Student: The target is a putative NAD(P)H nitroreductase from Bacteroidota.

Target sequence: MLFDVIRKRRSVFPAQYNETPIAKEDILKVLEAANWAPSHRKTEPWRFKVMQGETLEKLGLFLSLKYLETDPSPKEFKAKKIIENPKKASAIIAICMQRDPMKSVPEWEEVAAVAMAVQNMWLACTELGVGAYWSSPALVKHMGDFFEMNHEEACLGFFYMGNYDQEIPDAARGSIEDKTVWL

Starting binder: MSGKDKKDTKDLSSDLLELFLKWLENDMTLSEFLDAANELIDEHAKNKKFTKEEEYFVKRINRLFKRFKKRSKDDDDDDDDDDDDDDDDDFDF

Predicted starting complex, target first:
């Protein structure tokens, strides 16, 4: 039921993934879920770039080289962590945002629409039993050096996907009553 | 010549990954990695035009070579992307 899926949704990190690949049809279901997100004036600003297989190794190499290029004091262990992390996933979907060319809504509303699309993706993953995690390292601003991006398109992060075997503990949340005022 | 590598020719990024891992395992220095990477780029360029993806990696290696093969202080401020946090945090939204 919907409310159980919402409550059970958790970040499942790349270190927790097994080696079982995610079927293409499941990735398509996850992307379709994103596409049902609402957007003010129907700008539909989400753009997705699916990376799998060899592309994940190339992504790791690119990010590690970019880290070494741009970091003021690069560390060997961090470069190694960066290169190894994408390979742990079965797929990584780059979360990108296309700013409306007409600028018909404020940009924060388009960021919000992308976030709603990604939350739909996460709920779909939870329903499918697929682990997922949204990473937004500072290096994402360089993704135009890795794949083609349109004018005023930006990468907001990476949606990692992987199968996993372990039970994920339920999350704890503070009371919604502490975050709600009835007027 | 190699008669089997028409279909399975390693691309530049795969070859660079192998070199990079040798550096990470202390099998070569960063200076040696950059020399070997440039040599790899030259070898690949002899036989084909680079794809867009390969050009991305060539640009990264050229930038690294400039940054780390300096022997003079005069070349110390050609970094152009130094305004970000080194944040590798794993946010759970």
């Amino acid at each position: 039921m919907l409310f159980d899926v919402i409550r059970k949704r958790r970040s499942v990190f790349p270190a927790q993934y097994n080696e079982t690949p995610i079927a293409k049809e499941d990735i398509l279901k996850v992307l379709e879920a994103a596409n049902w997100a609402p957007s003010h004036r129907k700008t539909e600003p989400w753009r997705f770039k699916v990376m799998q297989g060899e592309t994940l190794e190339k992504l790791g190499l690119f990010l590690s080289l970019k880290y070494l290029e741009t970091d003021p004091s690069p560390k060997e262990f961090k470069a190694k962590k960066i290169i190894e992390n994408p390979k742990k996933a079965s797929a990584i979907i780059a979360i990108c945002m296309q700013r409306d060319p007409m600028k018909s809504v404020p940009e924060w509303e388009e960021v919000a629409a992308v976030a709603m699309a990604v939350q739909n993706m996460w709920l779909a993953c939870t329903e499918l039993g697929v682990g997922a995690y949204w990473s937004s390292p500072a290096l994402v601003k360089h993704m135009g050096d890795f794949f083609e991006m349109n004018h005023e398109e930006a990468c907001l992060g990476f949606f990692y996907m992987g199968n996993y075997d372990q039970e994920i503990p339920d999350a704890a949340r503070g009371s919604i009553e502490d975050k709600t005022v009835w007027l | 010549m190699s008669g089997k590598d028409k279909k399975d020719t390693k691309d530049l990024s795969s070859d660079l990954l192998e070199l990079f891992l040798k550096w990470l395992e202390n099998d070569m220095t960063l200076s040696e990695f950059l020399d070997a990477a440039n040599e790899l780029i030259d070898e690949h360029a002899k036989n084909k035009k680079f794809t867009k993806e390969e050009e991305y990696f060539v640009k990264r290696i050229n930038r690294l070579f400039k940054r780390f093969k300096k022997r003079s202080k005069d070349d110390d401020d050609d970094d152009d992307d130094d305004d970000d946090d080194d944040d590798d945090d794993d946010f759970d939204f």

All the structures here, and the effect of each mutation, come from computational prediction rather than measurement. What does L17A do to the binder in the first trial?

Tutor: It is predicted to destabilize the complex. L17, in the binder's first helix, rests against target I83, and with alanine there the binder has no reliable placement on the target. The larger nonpolar side chain probably helps seat this helix, so L17 stays.

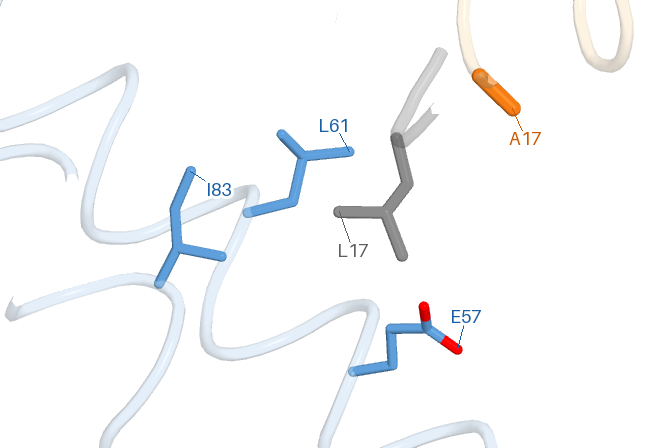
L17A near target E57, L61 and I83, with the old side chain in gray, the new one in orange and target residues in blue. The close-ups each come from a single predicted structure, whose polar contacts are dashed; the text follows the consensus of the predictions, so the two can differ.

Student: What about R63N, in the third helix?

Tutor: This mutation is predicted to boost binding. The arginine forms a salt bridge with target E69, while asparagine hydrogen-bonds to that glutamate and still lies against it. Binder R60 also gains contact with target K66. A short, neutral partner may suit E69, which already pairs with R60. R63N enters the baseline.

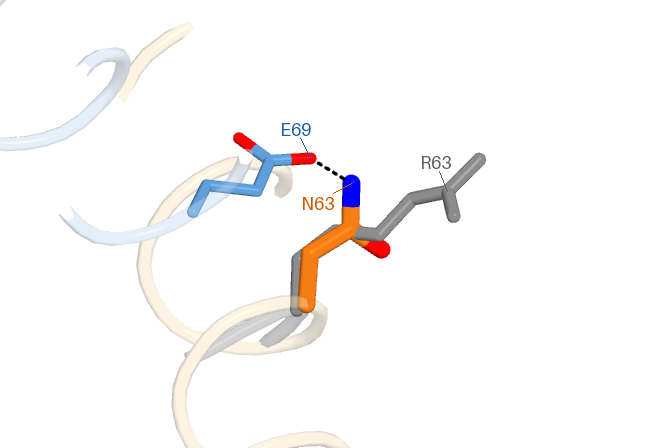
R63N beside target E69.

Student: And R60M+F91Y?

Tutor: The pair is predicted to stabilize the complex. Binder R60 makes salt bridges to target E69 and D145, but it also lies against F62 and L65, close to the like charge of K66. Methionine gives up the salt bridges and keeps the packing on F62, L65 and K66, plausibly a better fit for a largely greasy spot.

In the binder's tail, F91 has no lasting contact, whereas Y91 meets target W122 and W134. Binder W23 also gains hydrogen bonds to target E76 and K80, though some packing elsewhere is lost. This trial alone cannot divide the credit, and both mutations are carried forward.

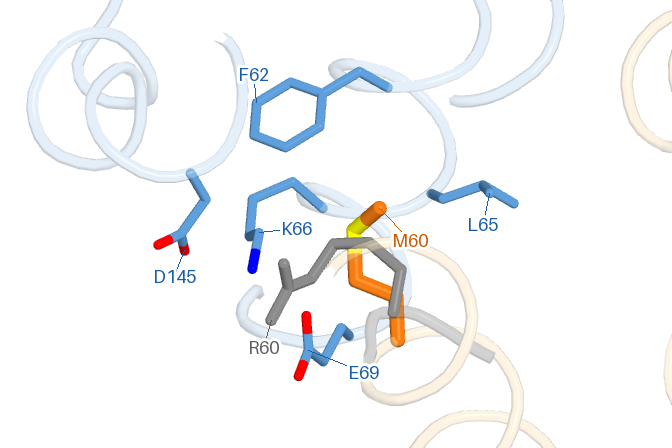
R60M among target F62, L65, K66, E69 and D145.

Student: How does L30W fare in the second helix?

Tutor: Predicted binding is essentially unchanged. The leucine touches target E76, and the tryptophan leans on target L68 instead. Meanwhile, binder F68 loses contact with that leucine, and binder W23 loses its hydrogen bonds to target E76 and K80. The large ring seems to trade one set of contacts for another, so the baseline keeps L30.

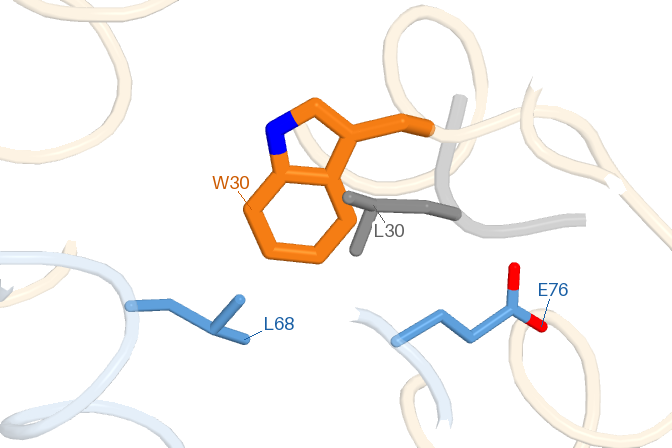
L30W with target L68 and E76.

Student: What happens with D76S in the binder's acidic tail?

Tutor: The complex is predicted to be about as stable as before. Neither aspartate nor serine holds a contact with the target, which may be why the charge matters little. The hydrogen bond from binder W23 to target E76 disappears, with no evident cost. The baseline stands.

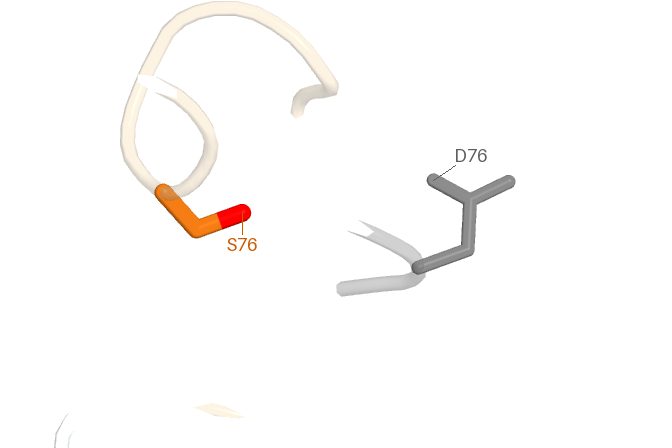
D76S, with the old binder laid onto the new pose and no target residue close enough to draw.

Student: What if the tyrosine goes back to phenylalanine, Y91F?

Tutor: That makes no appreciable difference to predicted binding. Y91 lies against target W122 and W134, while F91 only grazes W134, S135 and S136. This reversal leaves R60M in place without its partner, so it suggests that the methionine accounts for the earlier gain. The baseline retains Y91.

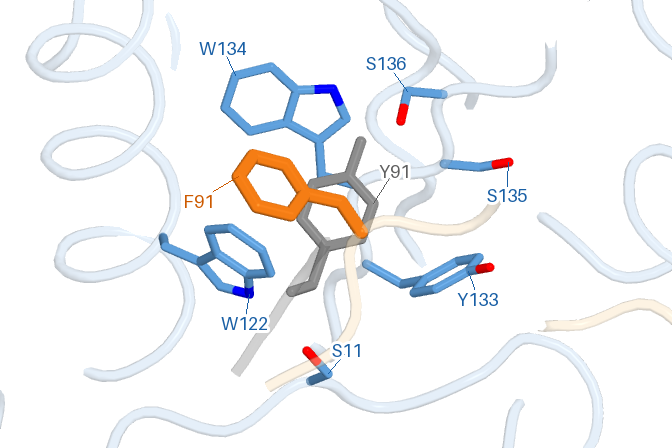
Y91F near target W122, W134, S135 and S136.

Student: What does L16R do in the first helix?

Tutor: It is predicted to diminish binding. The leucine only brushes target L61, and the arginine makes fuller contact with it, but the neighbouring contacts rearrange. Binder L17 moves from target L61 to E54 and K58, binder S13 loses target K58, and binder F20 loses target S64. A long, charged side chain beside a nonpolar patch may unsettle the helix. The mutation is dropped.

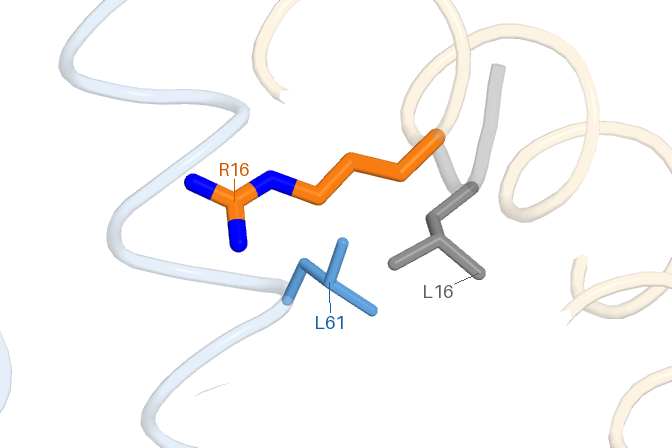
L16R next to target L61.

Student: How about D87F+F93W, both in the tail?

Tutor: Together they leave predicted stability about level. Binder D87 skims target Y133, whereas F87 settles against K78 and I82. In this baseline, binder F93 touches target F13 and hydrogen-bonds to the backbone of R10. W93 instead lies against target W134 and makes hydrogen bonds involving S11, W134 and S136.

Binder D81 and Y91 pick up contacts too. The tail may be flexible enough to adopt several similarly favorable arrangements. Neither mutation is kept.

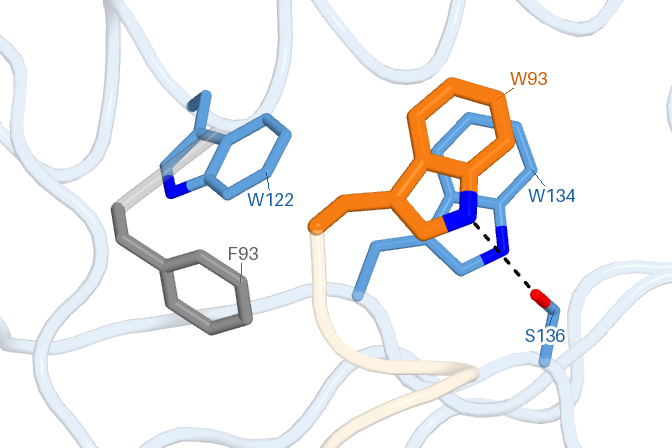
F93W with target W122, W134 and S136, the old binder laid onto the new pose.

Student: What about F20A, in the first helix?

Tutor: The prediction is that it stabilizes the complex. The phenylalanine presses against target L61, S64 and I83, while alanine makes only glancing contact with L61 and I83. Binder L24, a turn further along, now reaches target E84. The lost packing does not explain a gain, but one possibility is that the ring crowds the interface and a small residue lets the helix settle. F20A joins the baseline.

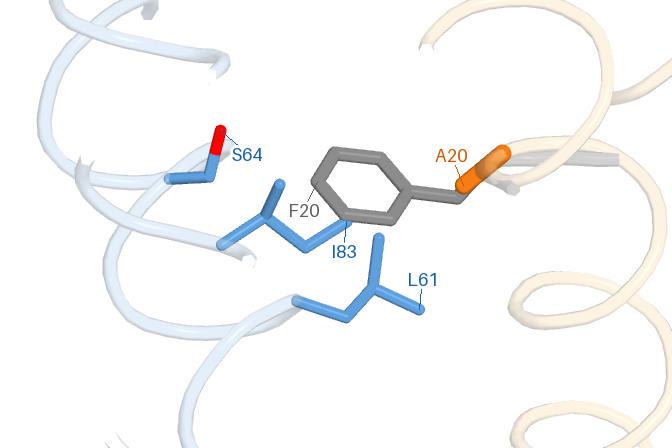
F20A facing target L61, S64 and I83.

Student: And L30F+I61V?

Tutor: No real change in binding is predicted. Binder L30 now sits at the fringe of target L68 and E76. Phenylalanine makes firmer contact with L68, but binder W23 loses its own, so, as with tryptophan, the ring may just displace a neighbour. In the third helix, binder I61 hardly reaches target L65, and valine has no consistent contact. The baseline stays as it is.

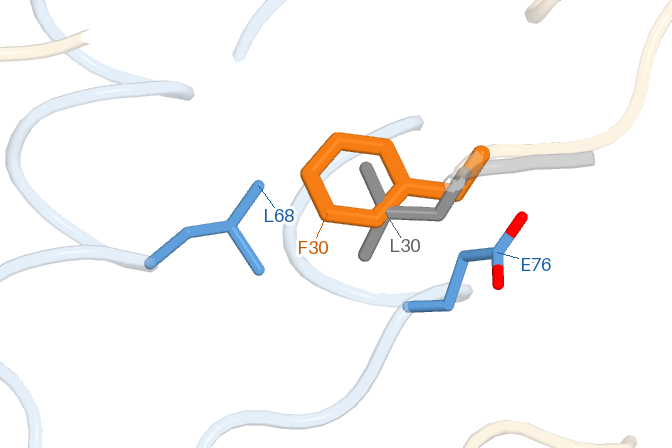
L30F beside target L68 and E76.

Student: What does D87F do on its own?

Tutor: It is predicted to be neutral for the complex. In the current baseline, the aspartate has no stable partner on the target, and phenylalanine merely brushes target K78. The ring apparently finds little surface to cover, and it is not adopted.

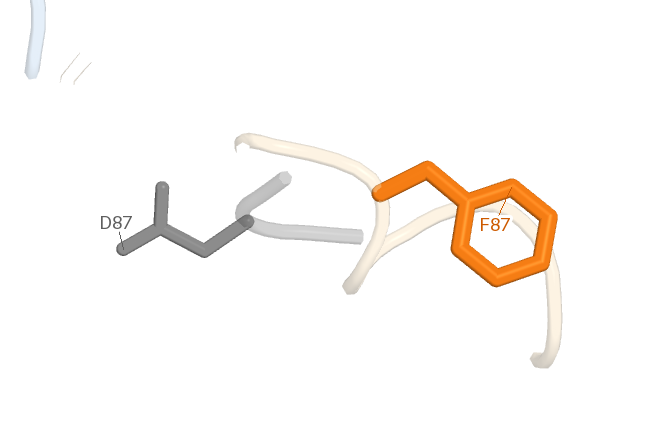
D87F, with the old binder laid onto the new pose and no target residue near enough to show.

Student: And D88G, next door?

Tutor: Predicted binding holds steady. The aspartate has only a faint contact with target K78, and glycine has none that persists. Opposite charges can attract, but this pair seems too loosely associated to matter. D88 remains.

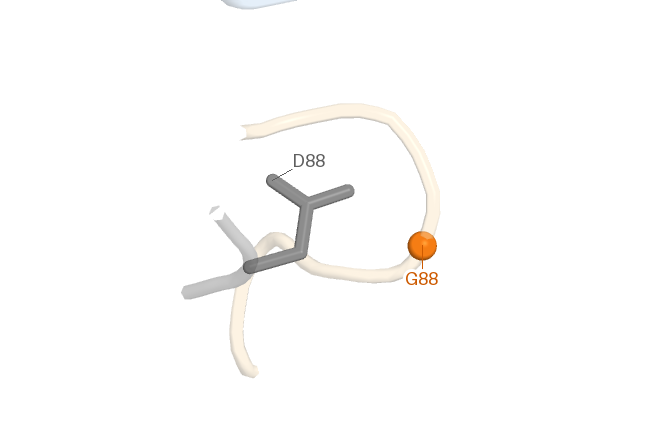
D88G, with the old binder laid onto the new pose and no target residue within drawing range.

Student: What comes of Y56I+F93W?

Tutor: The complex is predicted to be neither more nor less stable. In the third helix, Y56 lies against target D145, and isoleucine keeps that contact while adding target F62. Binder F93 here rests on target W122 and W134 and hydrogen-bonds to the backbone of S11. Tryptophan preserves all this and adds hydrogen bonds to W134's backbone and to S136, while binder D92 meets target Y133. The contacts do not explain why these additions bring no gain. Both mutations are left out.

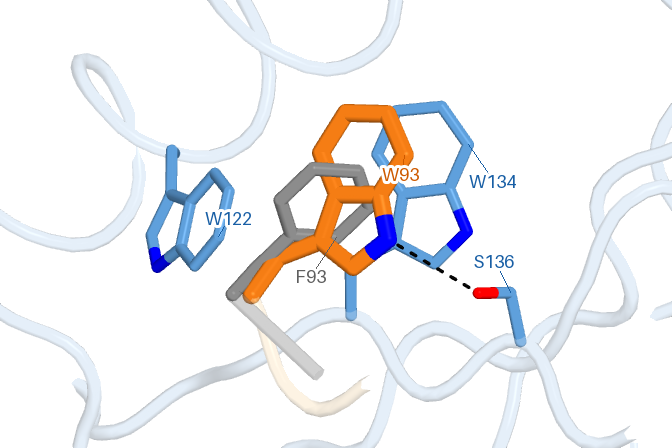
F93W against target W122, W134 and S136.

Student: How does D81S do?

Tutor: It has no clear effect on predicted binding. Neither residue at this tail position stays in touch with the target, so there is probably little to gain or lose. The baseline keeps D81.

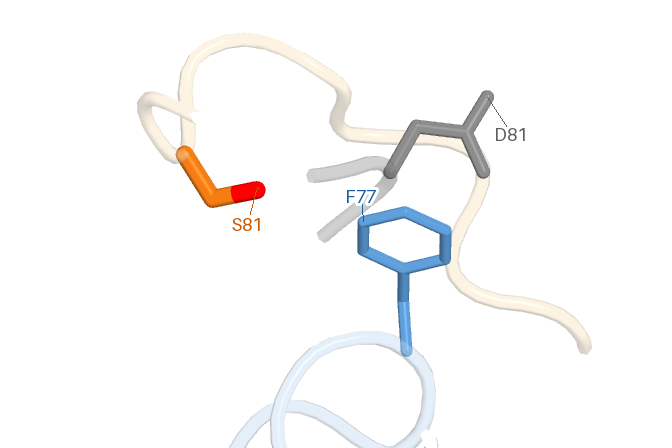
D81S near target F77, with the old binder laid onto the new pose.

Student: What about L24Y+D86Q?

Tutor: Predicted stability stays much the same. Binder L24, in the first helix, fits against target K80, I83 and E84. Tyrosine covers the same residues and adds a hydrogen bond to E84, perhaps worth little if water can satisfy those groups equally well. At tail position 86, neither aspartate nor glutamine engages the target. The pair is not carried forward.

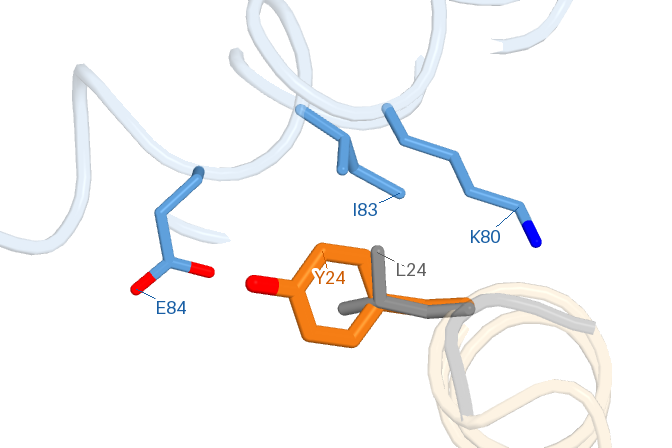
L24Y with target K80, I83 and E84.

Student: Which design comes out best overall?

Tutor: The one carrying F20A+R60M+R63N+F91Y, which is predicted to bind far better than the starting design, with a confidently modelled interface.

Its sequence is: MSGKDKKDTKDLSSDLLELALKWLENDMTLSEFLDAANELIDEHAKNKKFTKEEEYFVKMINNLFKRFKKRSKDDDDDDDDDDDDDDDDDYDF

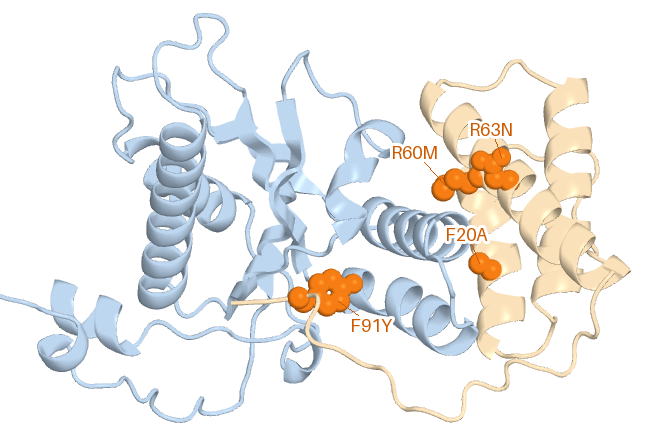
The whole final complex, with the target in pale blue, the binder in pale orange and the side chains that differ from the start as orange spheres.

Student: So what does this target want from a binder?

Tutor: The predictions favor nonpolar side chains over the target's helical patch of L61, F62, L65 and L68. Binder L17, F33, F57, M60, L64 and F68 cover it, while W23 and L24 extend the interface toward target K80 and I83. Within that surface, they favor leucine over alanine at binder position 17, a small residue at 20 and, apparently, methionine over arginine at 60.

At the edges they favor polar partners. Binder N63 hydrogen-bonds to target E69, binder R67 to the backbone around target L68 to P72, and binder D11 pairs with target K58. Of these, only position 63 is tested, and most of the nonpolar contacts are likewise untested.

The changes to avoid are trimming L17 to alanine, putting arginine at 16 and restoring the ring at 20. Larger rings at 24 or 30 bring no predicted advantage in the variants tried. Nor does reworking the tail, even though binder F93 reaches target W122 and W134. The predictions favor a good fit along the helices over simply adding contacts.